# A helical minibinder against a mycobacterial SnoaL-like cyclase

The starting design is a 72-residue minibinder that rests two helices against a SnoaL-like polyketide cyclase from an unclassified Mycobacterium. The target sequence may represent one domain of that protein.

Target: MVSQVVLVVLDEYYAVMNRHDIGGIADVVTDDVIVHDDLFVDHIIRGSGEFRAAFEDLWKAVPDLRFTEMHDPFLADGAPRCAVHGRMTGTLVSEFSTFGWTRVGGSVDVEYMAVYEVAVDRISYIRLCLNPTIAAAQVGDPELKTRQINAA

Starting design: SNYTEADLANTGNQAEFVLEKIKEAKALAAASGDGEEREALEELAHEAGREMLKLIRLYHEQEQDIERQRRQ

Predicted complex (target, then binder):
């Protein structure tokens, strides 16, 4: 049952994030979620409010942003945890200075690995690993540092 | 609230039933050659997924309540 719950939570999380459903974020992440994503250089997102605000802004800059699983997730034995080998794609329609993405009209297309932990019925922790230099070669200026995003 | 072990078992059984419906919907979506049918089945799977997660939350609440009763 633990692994089945993790997979259901993960599916609903990806549905919210791929539909850009701002109101649905609170249904799929915990209030105290921790997000350590390599695109947010030198910053850890803490709490669902900061997470929502960050993605609301990102989705304005990349209205077709999409995360896809390249194959079935890797499941942890006996723990509410999984890993995803994924692909992030989208088209930049306005600059997004937080990531240093300045090439409007460009396409981002990068692979990532992410670990998700689940608390009961929602994601409580995300570690997303990718090489930001690859994204910068596509849509950005590799010399710009990612701006820190603060919770409201 | 004063949940019983029978309530807990019932909620667990409901979650398992809904899980099987999620699997059925996904299998039908994967086998469908019609884009509209596939989208409808995927949406049904997500609706059932949201329902399963409500049952998992209720199951957790029932567990905590039963454990609290045992300590009293």
């Amino acid at each position: 049952m633990v692994s089945q719950v993790v997979l259901v939570v993960l599916d609903e999380y990806y549905a919210v994030m791929n539909r850009h459903d701002i109101g649905g974020i609170a249904d799929v992440v915990t209030d105290d979620v921790i997000v350590h994503d390599d695109l947010f250089v030198d910053h850890i997102i803490r709490g669902s409010g900061e997470f929502r605000a960050a993605f609301e802004d990102l989705w304005k800059a990349v209205p077709d942003l999409r995360f896809t699983e390249m194959h079935d997730p890797f499941l942890a034995d006996g723990a509410p945890r999984c890993a995803v080998h994924g692909r992030m794609t989208g088209t930049l329609v306005s600059e997004f200075s937080t990531f240093g993405w300045t090439r409007v009209g460009g396409s981002v297309d990068v692979e990532y690995m992410a670990v998700y932990e689940v608390a009961v019925d929602r994601i409580s922790y995300i570690r997303l690993c990718l090489n930001p230099t690859i994204a910068a070669a596509q849509v950005g200026d590799p010399e710009l540092k990612t701006r820190q995003i603060n919770a409201a | 609230s004063n949940y019983t072990e029978a309530d807990l078992a019932n909620t667990g059984n409901q979650a398992e039933f809904v899980l099987e419906k999620i699997k059925e919907a996904k299998a039908l979506a994967a086998a469908s050659g019609d884009g509209e049918e596939r989208e409808a089945l995927e949406e049904l799977a997500h609706e059932a997924g949201r329902e399963m997660l409500k049952l998992i939350r209720l199951y957790h609440e029932q567990e905590q309540d039963i454990e609290r009763q045992r300590r009293q």

The binder's second helix makes most of the contacts. Its Met52, Leu53, Ile56 and His60 cover a patch formed by the target's Val5, Val8, Val9 and Val120. Along the same helix, Glu43 pairs with target Arg19, His46 and Arg50 engage target Glu12, and Arg57 pairs with target Asp121. From the first helix, binder Glu16, Leu19 and Lys26 meet target Met1, Gln4 and Asp11, respectively.

All structures here are computed, and every effect comes from comparing modelled interfaces, with nothing measured. Each mutant is built on the working design, the best so far, and judged against it.

## The charged rim

K26H+E43Y+R57Y is predicted to weaken binding sharply. In the starting design, these binder positions form salt bridges with target Asp11, Arg19 and Asp121. The mutant has no reliable pose, so its contacts are unknown. Losing so much charge pairing is a plausible cause, though no single change can be blamed.

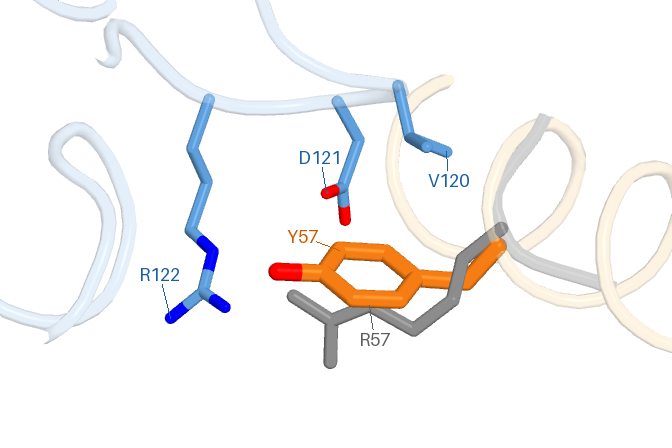
R57Y, laid onto the starting pose near target Val120, Asp121 and Arg122, with the old side chain gray, the new one orange and target residues blue. Only one of the repeated predictions is pictured each time, with dashes for its possible hydrogen bonds; the text follows the consensus of the predictions, so the two can differ.

E43R also brings a large predicted loss of binding. Binder Glu43 pairs with target Arg19, while an arginine in its place finds no stable partner and may be repelled. The effect spreads along the helix: binder His46 stops packing against target Glu12, and binder Arg50 loses its salt bridge to that residue.

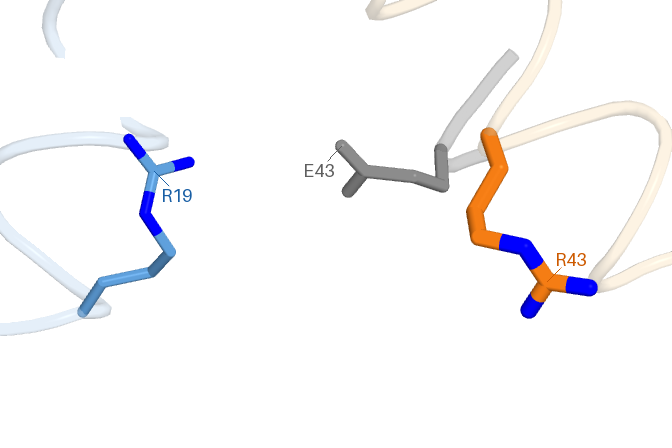
E43R beside target Arg19.

## The face over target Val8

With G49H, binding is predicted to weaken greatly. Binder Gly49 only grazes target Val8 and Glu12, and the histidine mutant cannot be placed with confidence. Glycine may matter because its lack of a side chain lets the helices lie close together.

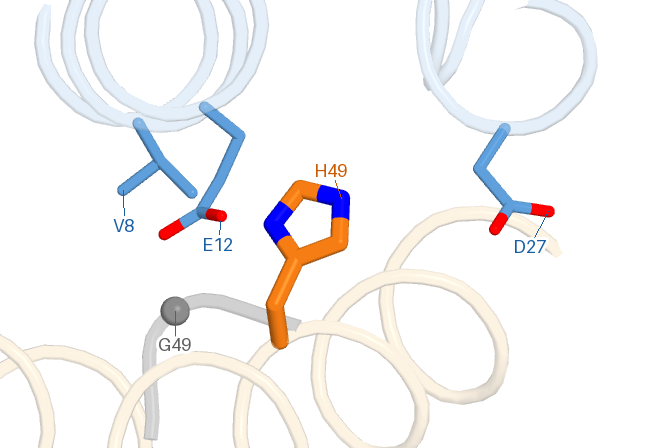
G49H with target Val8, Glu12 and Asp27.

M52F is predicted to strengthen binding. Binder Met52 rests on target Val8, and phenylalanine keeps that contact while reaching target Met1 and Val5. A broad, rigid ring probably covers this nonpolar surface better than a slender, flexible methionine. Phe52 joins the working design.

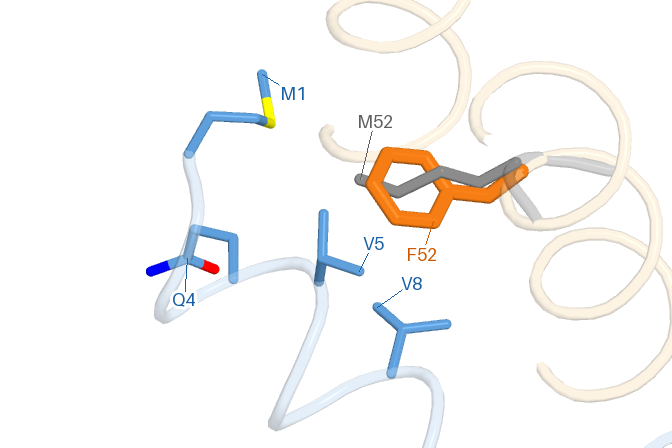
M52F among target Met1, Gln4, Val5 and Val8.

## Target Gln4 and the valine patch

Next comes K23H+Y59Q+H60Y, which is predicted to strengthen binding. Binder Lys23 hardly reaches target Gln4, whereas His23 hydrogen-bonds to it. Binder Tyr60 lies against target Val120, as the histidine did, and position 59 has no lasting target contact in either form. Binder Leu19 takes over from Glu16 in packing on target Met1, and binder Arg57 gains contact with target Val120.

The hydrogen bond and the larger ring could both help, but their contributions cannot be separated. All three changes are carried forward.

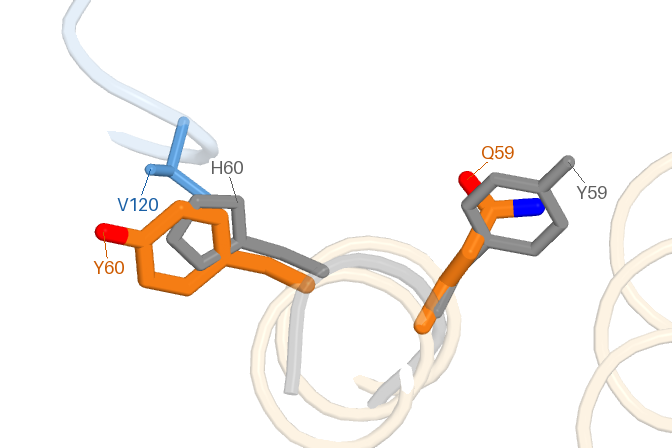
H60Y and Y59Q, shown with target Val120.

L53H is predicted to weaken binding severely. Binder Leu53 sits against target Val8, Val9 and Glu12. Histidine keeps the latter two and hydrogen-bonds to the backbone of target Asp121, but lets go of Val8. Binder Leu19 and Phe52 also lose target Met1, and the bridge from binder Arg50 to target Glu12 breaks. Even with binder His46 now engaging target Arg19, the new polar contacts seem a poor trade for leucine's fit.

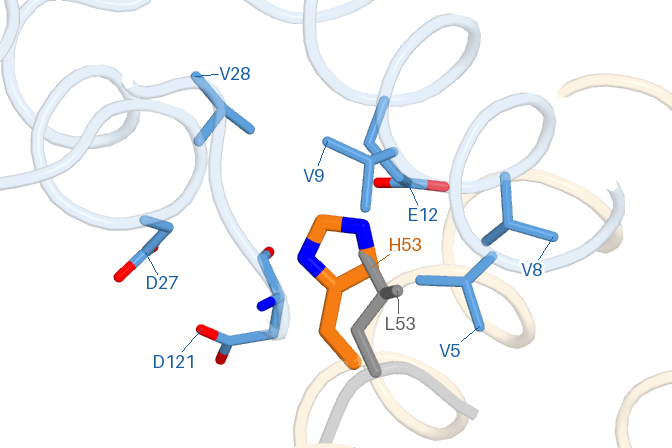
L53H surrounded by target Val5, Val8, Val9, Glu12 and Asp121.

## The edges and the Val120–Asp121 loop

For K26H+E43Y+Y60H, the prediction is weaker binding. Binder His26 merely brushes target Asp11, and Tyr43 makes no lasting contact, so both former salt bridges are gone. The restored His60 still packs against target Val120, but binder Arg57 no longer does. The lost charge pairs are a likely cost, although the effect of reverting position 60 is mixed in.

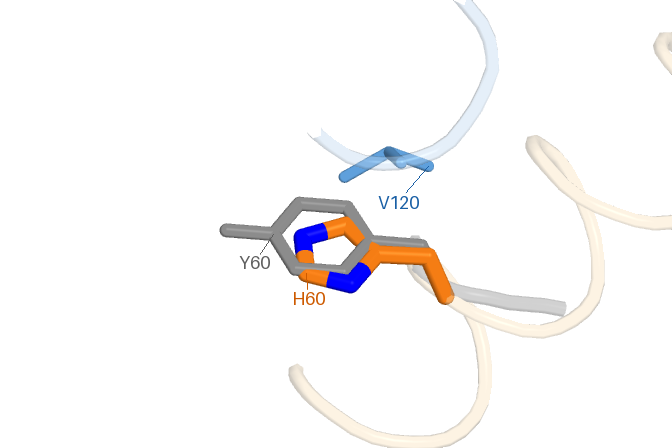
Y60H next to target Val120.

R57T is predicted to weaken binding. Binder Arg57 lies along target Val120 and Asp121 and forms a salt bridge with the aspartate. Threonine keeps just a hydrogen bond to Asp121, and binder Leu19 slips off target Met1. Arginine's reach and charge appear to be worth having despite the nearby positive charge of target Arg122.

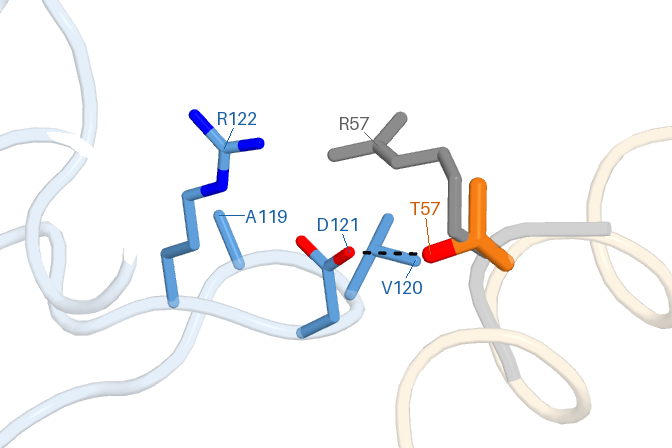
R57T beside the target stretch from Ala119 to Arg122.

A steep drop in binding is predicted for I22M+I56F+R57Y. Binder position 22 stays on target Val8, and position 56 stays on target Val5 and Val120. Tyr57 preserves the packing against target Val120 and Asp121 but cannot form the salt bridge. Binder Arg50 adds packing on target Glu12, while Leu19 loses target Met1. The missing bridge and the bulk of Phe56 are both suspects, but the contacts alone do not explain so large a drop.

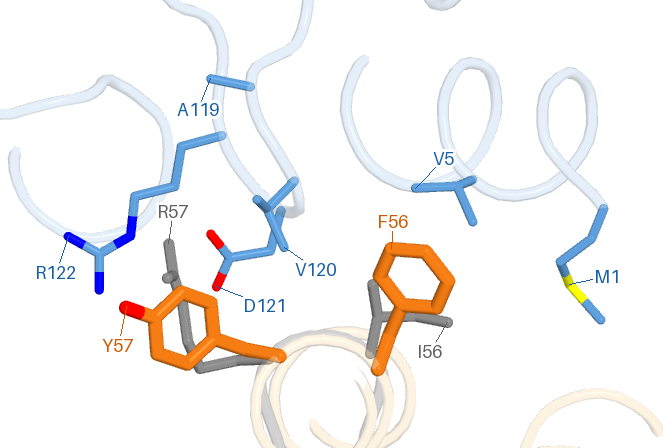
R57Y and I56F with target Met1, Val5, Val120, Asp121 and Arg122.

## The middle of the second helix and target Glu12

G49I+L53A+I56V is predicted to weaken binding substantially. The binder settles into a different pose, with Ile49 pressing on target Val8 and Glu12, which glycine only skimmed. Ala53 leaves leucine's site for target Val120 and Asp121, while Val56 gives up Val120 and lies on target Met1, Val2 and Val5. Adding bulk at 49 while removing it at 53 and 56 may spoil the match between the surfaces.

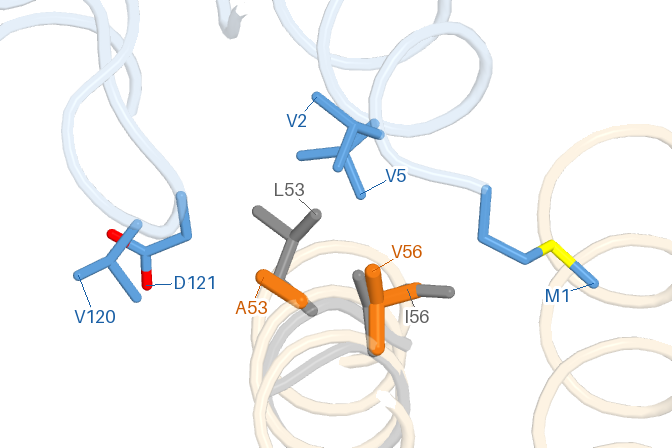
L53A and I56V, with the old binder laid onto the new pose, near target Met1, Val2, Val5, Val120 and Asp121.

A45L+R50I+L53V likewise gives much weaker predicted binding. Binder position 45 hardly touches target Glu12 before or after. Ile50 cannot replace arginine's salt bridge to Glu12, and Val53 trades leucine's contacts for packing on target Asp121. Binder His46 gains contact with target Arg19 but loses its packing on Glu12. Both charge pairing and nonpolar packing suffer, and either could contribute.

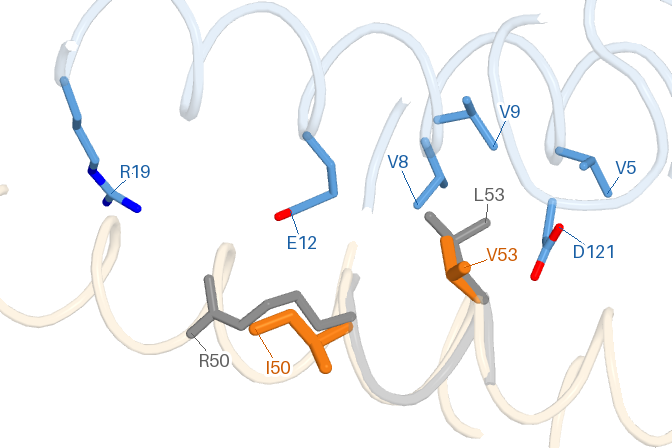
L53V and R50I with target Val5, Val8, Val9, Glu12, Arg19 and Asp121.

R50N, made alone, is predicted to weaken binding. The short, neutral asparagine scarcely reaches target Glu12, where binder Arg50 forms a salt bridge. Binder His46 picks up a hydrogen bond and packing with target Arg19, and binder Leu19 loses target Met1. Removing a positive charge near Arg19 might seem helpful, but the bridge to Glu12 apparently matters more.

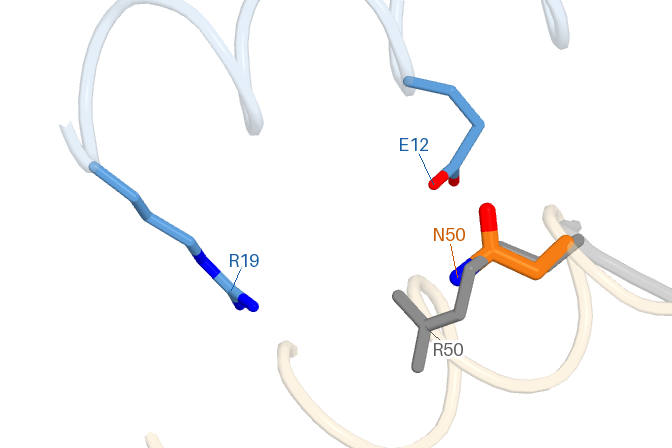
R50N near target Glu12 and Arg19.

## The first helix

E16D leaves predicted binding essentially unchanged. In the working design, binder Glu16 only skims target Met1, and the shorter aspartate does the same. Little seems to depend on side-chain length here, and Glu16 stays.

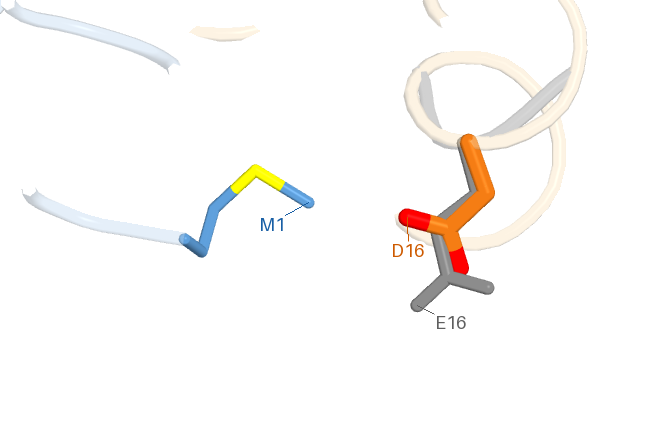
E16D near target Met1.

The mutant I22R+E43Q+R50Q is predicted to weaken binding. Binder Arg22 keeps isoleucine's contact with target Val8 and adds a salt bridge to target Asp11. However, Gln43 loses the bridge to target Arg19, and Gln50 offers target Glu12 a hydrogen bond in place of a charge pair. Binder Leu19 also loses target Met1, His23 its bond to target Gln4, and His46 its packing on Glu12. Whatever Arg22 offers alone, it seems insufficient to offset these losses.

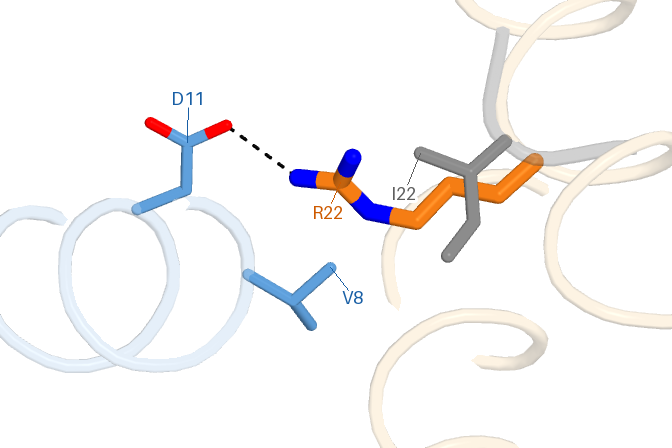
I22R with target Val8 and Asp11.

## Along the target's Val8-to-Arg19 face

H46Y makes little difference to predicted binding. Binder His46 hydrogen-bonds to target Glu12 and packs against it and Ala15. Tyrosine gives up the bond but extends the packing to target Val16 and Arg19. Binder Arg50 moves away from Arg19 and hydrogen-bonds to the backbone of target Asp27, while binder Leu19 loses target Met1. The gains and losses may roughly cancel, and the working design keeps His46.

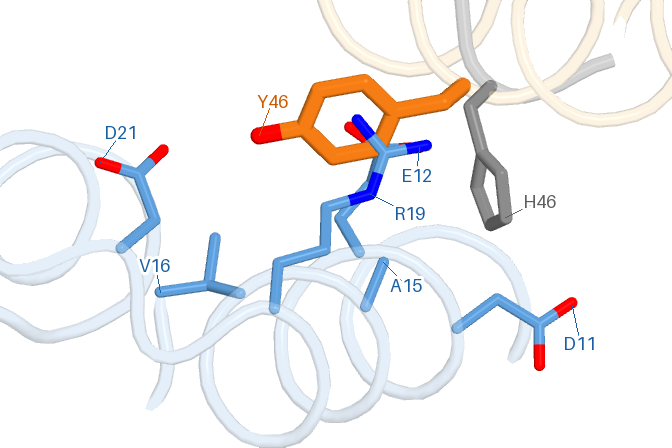
H46Y with target Glu12, Ala15, Val16 and Arg19.

L53V on its own is predicted to weaken binding. Where binder Leu53 packs against target Val8, Val9 and Glu12, valine only grazes Val8, Val9 and Asp121. Being nonpolar is apparently not enough: the side chain also needs the length to reach the patch.

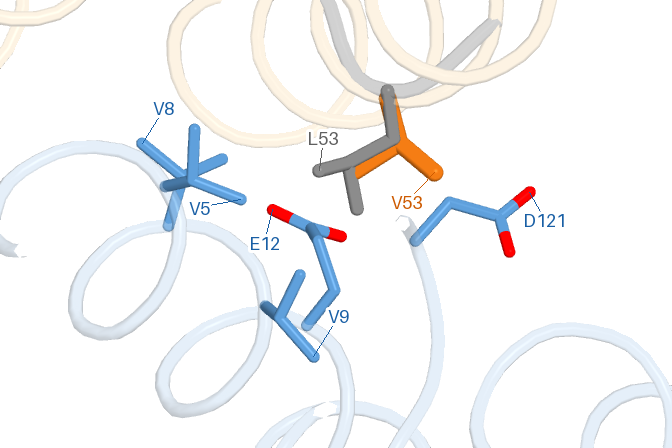
L53V among target Val5, Val8, Val9, Glu12 and Asp121.

## What this target wants from a binder

The best design overall carries K23H+M52F+Y59Q+H60Y. Its interface is modelled with confidence, and it is predicted to bind much more strongly than the starting design.

Final design: SNYTEADLANTGNQAEFVLEKIHEAKALAAASGDGEEREALEELAHEAGREFLKLIRLQYEQEQDIERQRRQ

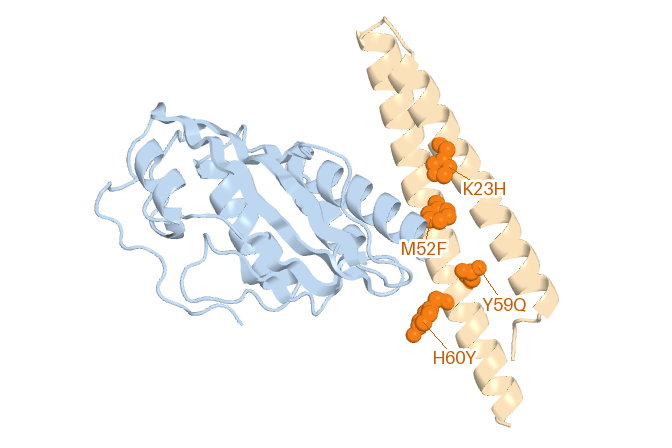
The final complex, with the target pale blue, the binder pale orange and the side chains that differ from the start shown as orange spheres.

The predictions favor a closely fitted nonpolar center on the binder's second helix. Phenylalanine at 52 covers target Met1, Val5 and Val8, and leucine at 53 fits against target Val8, Val9 and Glu12 better than a shorter or polar residue. Glycine at 49 appears to leave needed room. Isoleucine at 56 spans target Val5 and Val120, though it was never varied alone.

Around that center, the predictions favor complementary charges: binder Glu43 for target Arg19, and the long, positive Arg50 and Arg57 for target Glu12 and Asp121. Binder Lys26 pairs with target Asp11, but was only replaced alongside other residues. Binder His23 at target Gln4 and Tyr60 at target Val120 are supported only as a set with Gln59. There is some freedom at binder position 46, which accepts histidine or tyrosine, and at 16, which accepts either acidic residue.

The changes to avoid, by these predictions, are adding bulk at 49, shortening Leu53 or making it polar, reversing the charge at 43, and trading the arginine salt bridges for neutral contacts.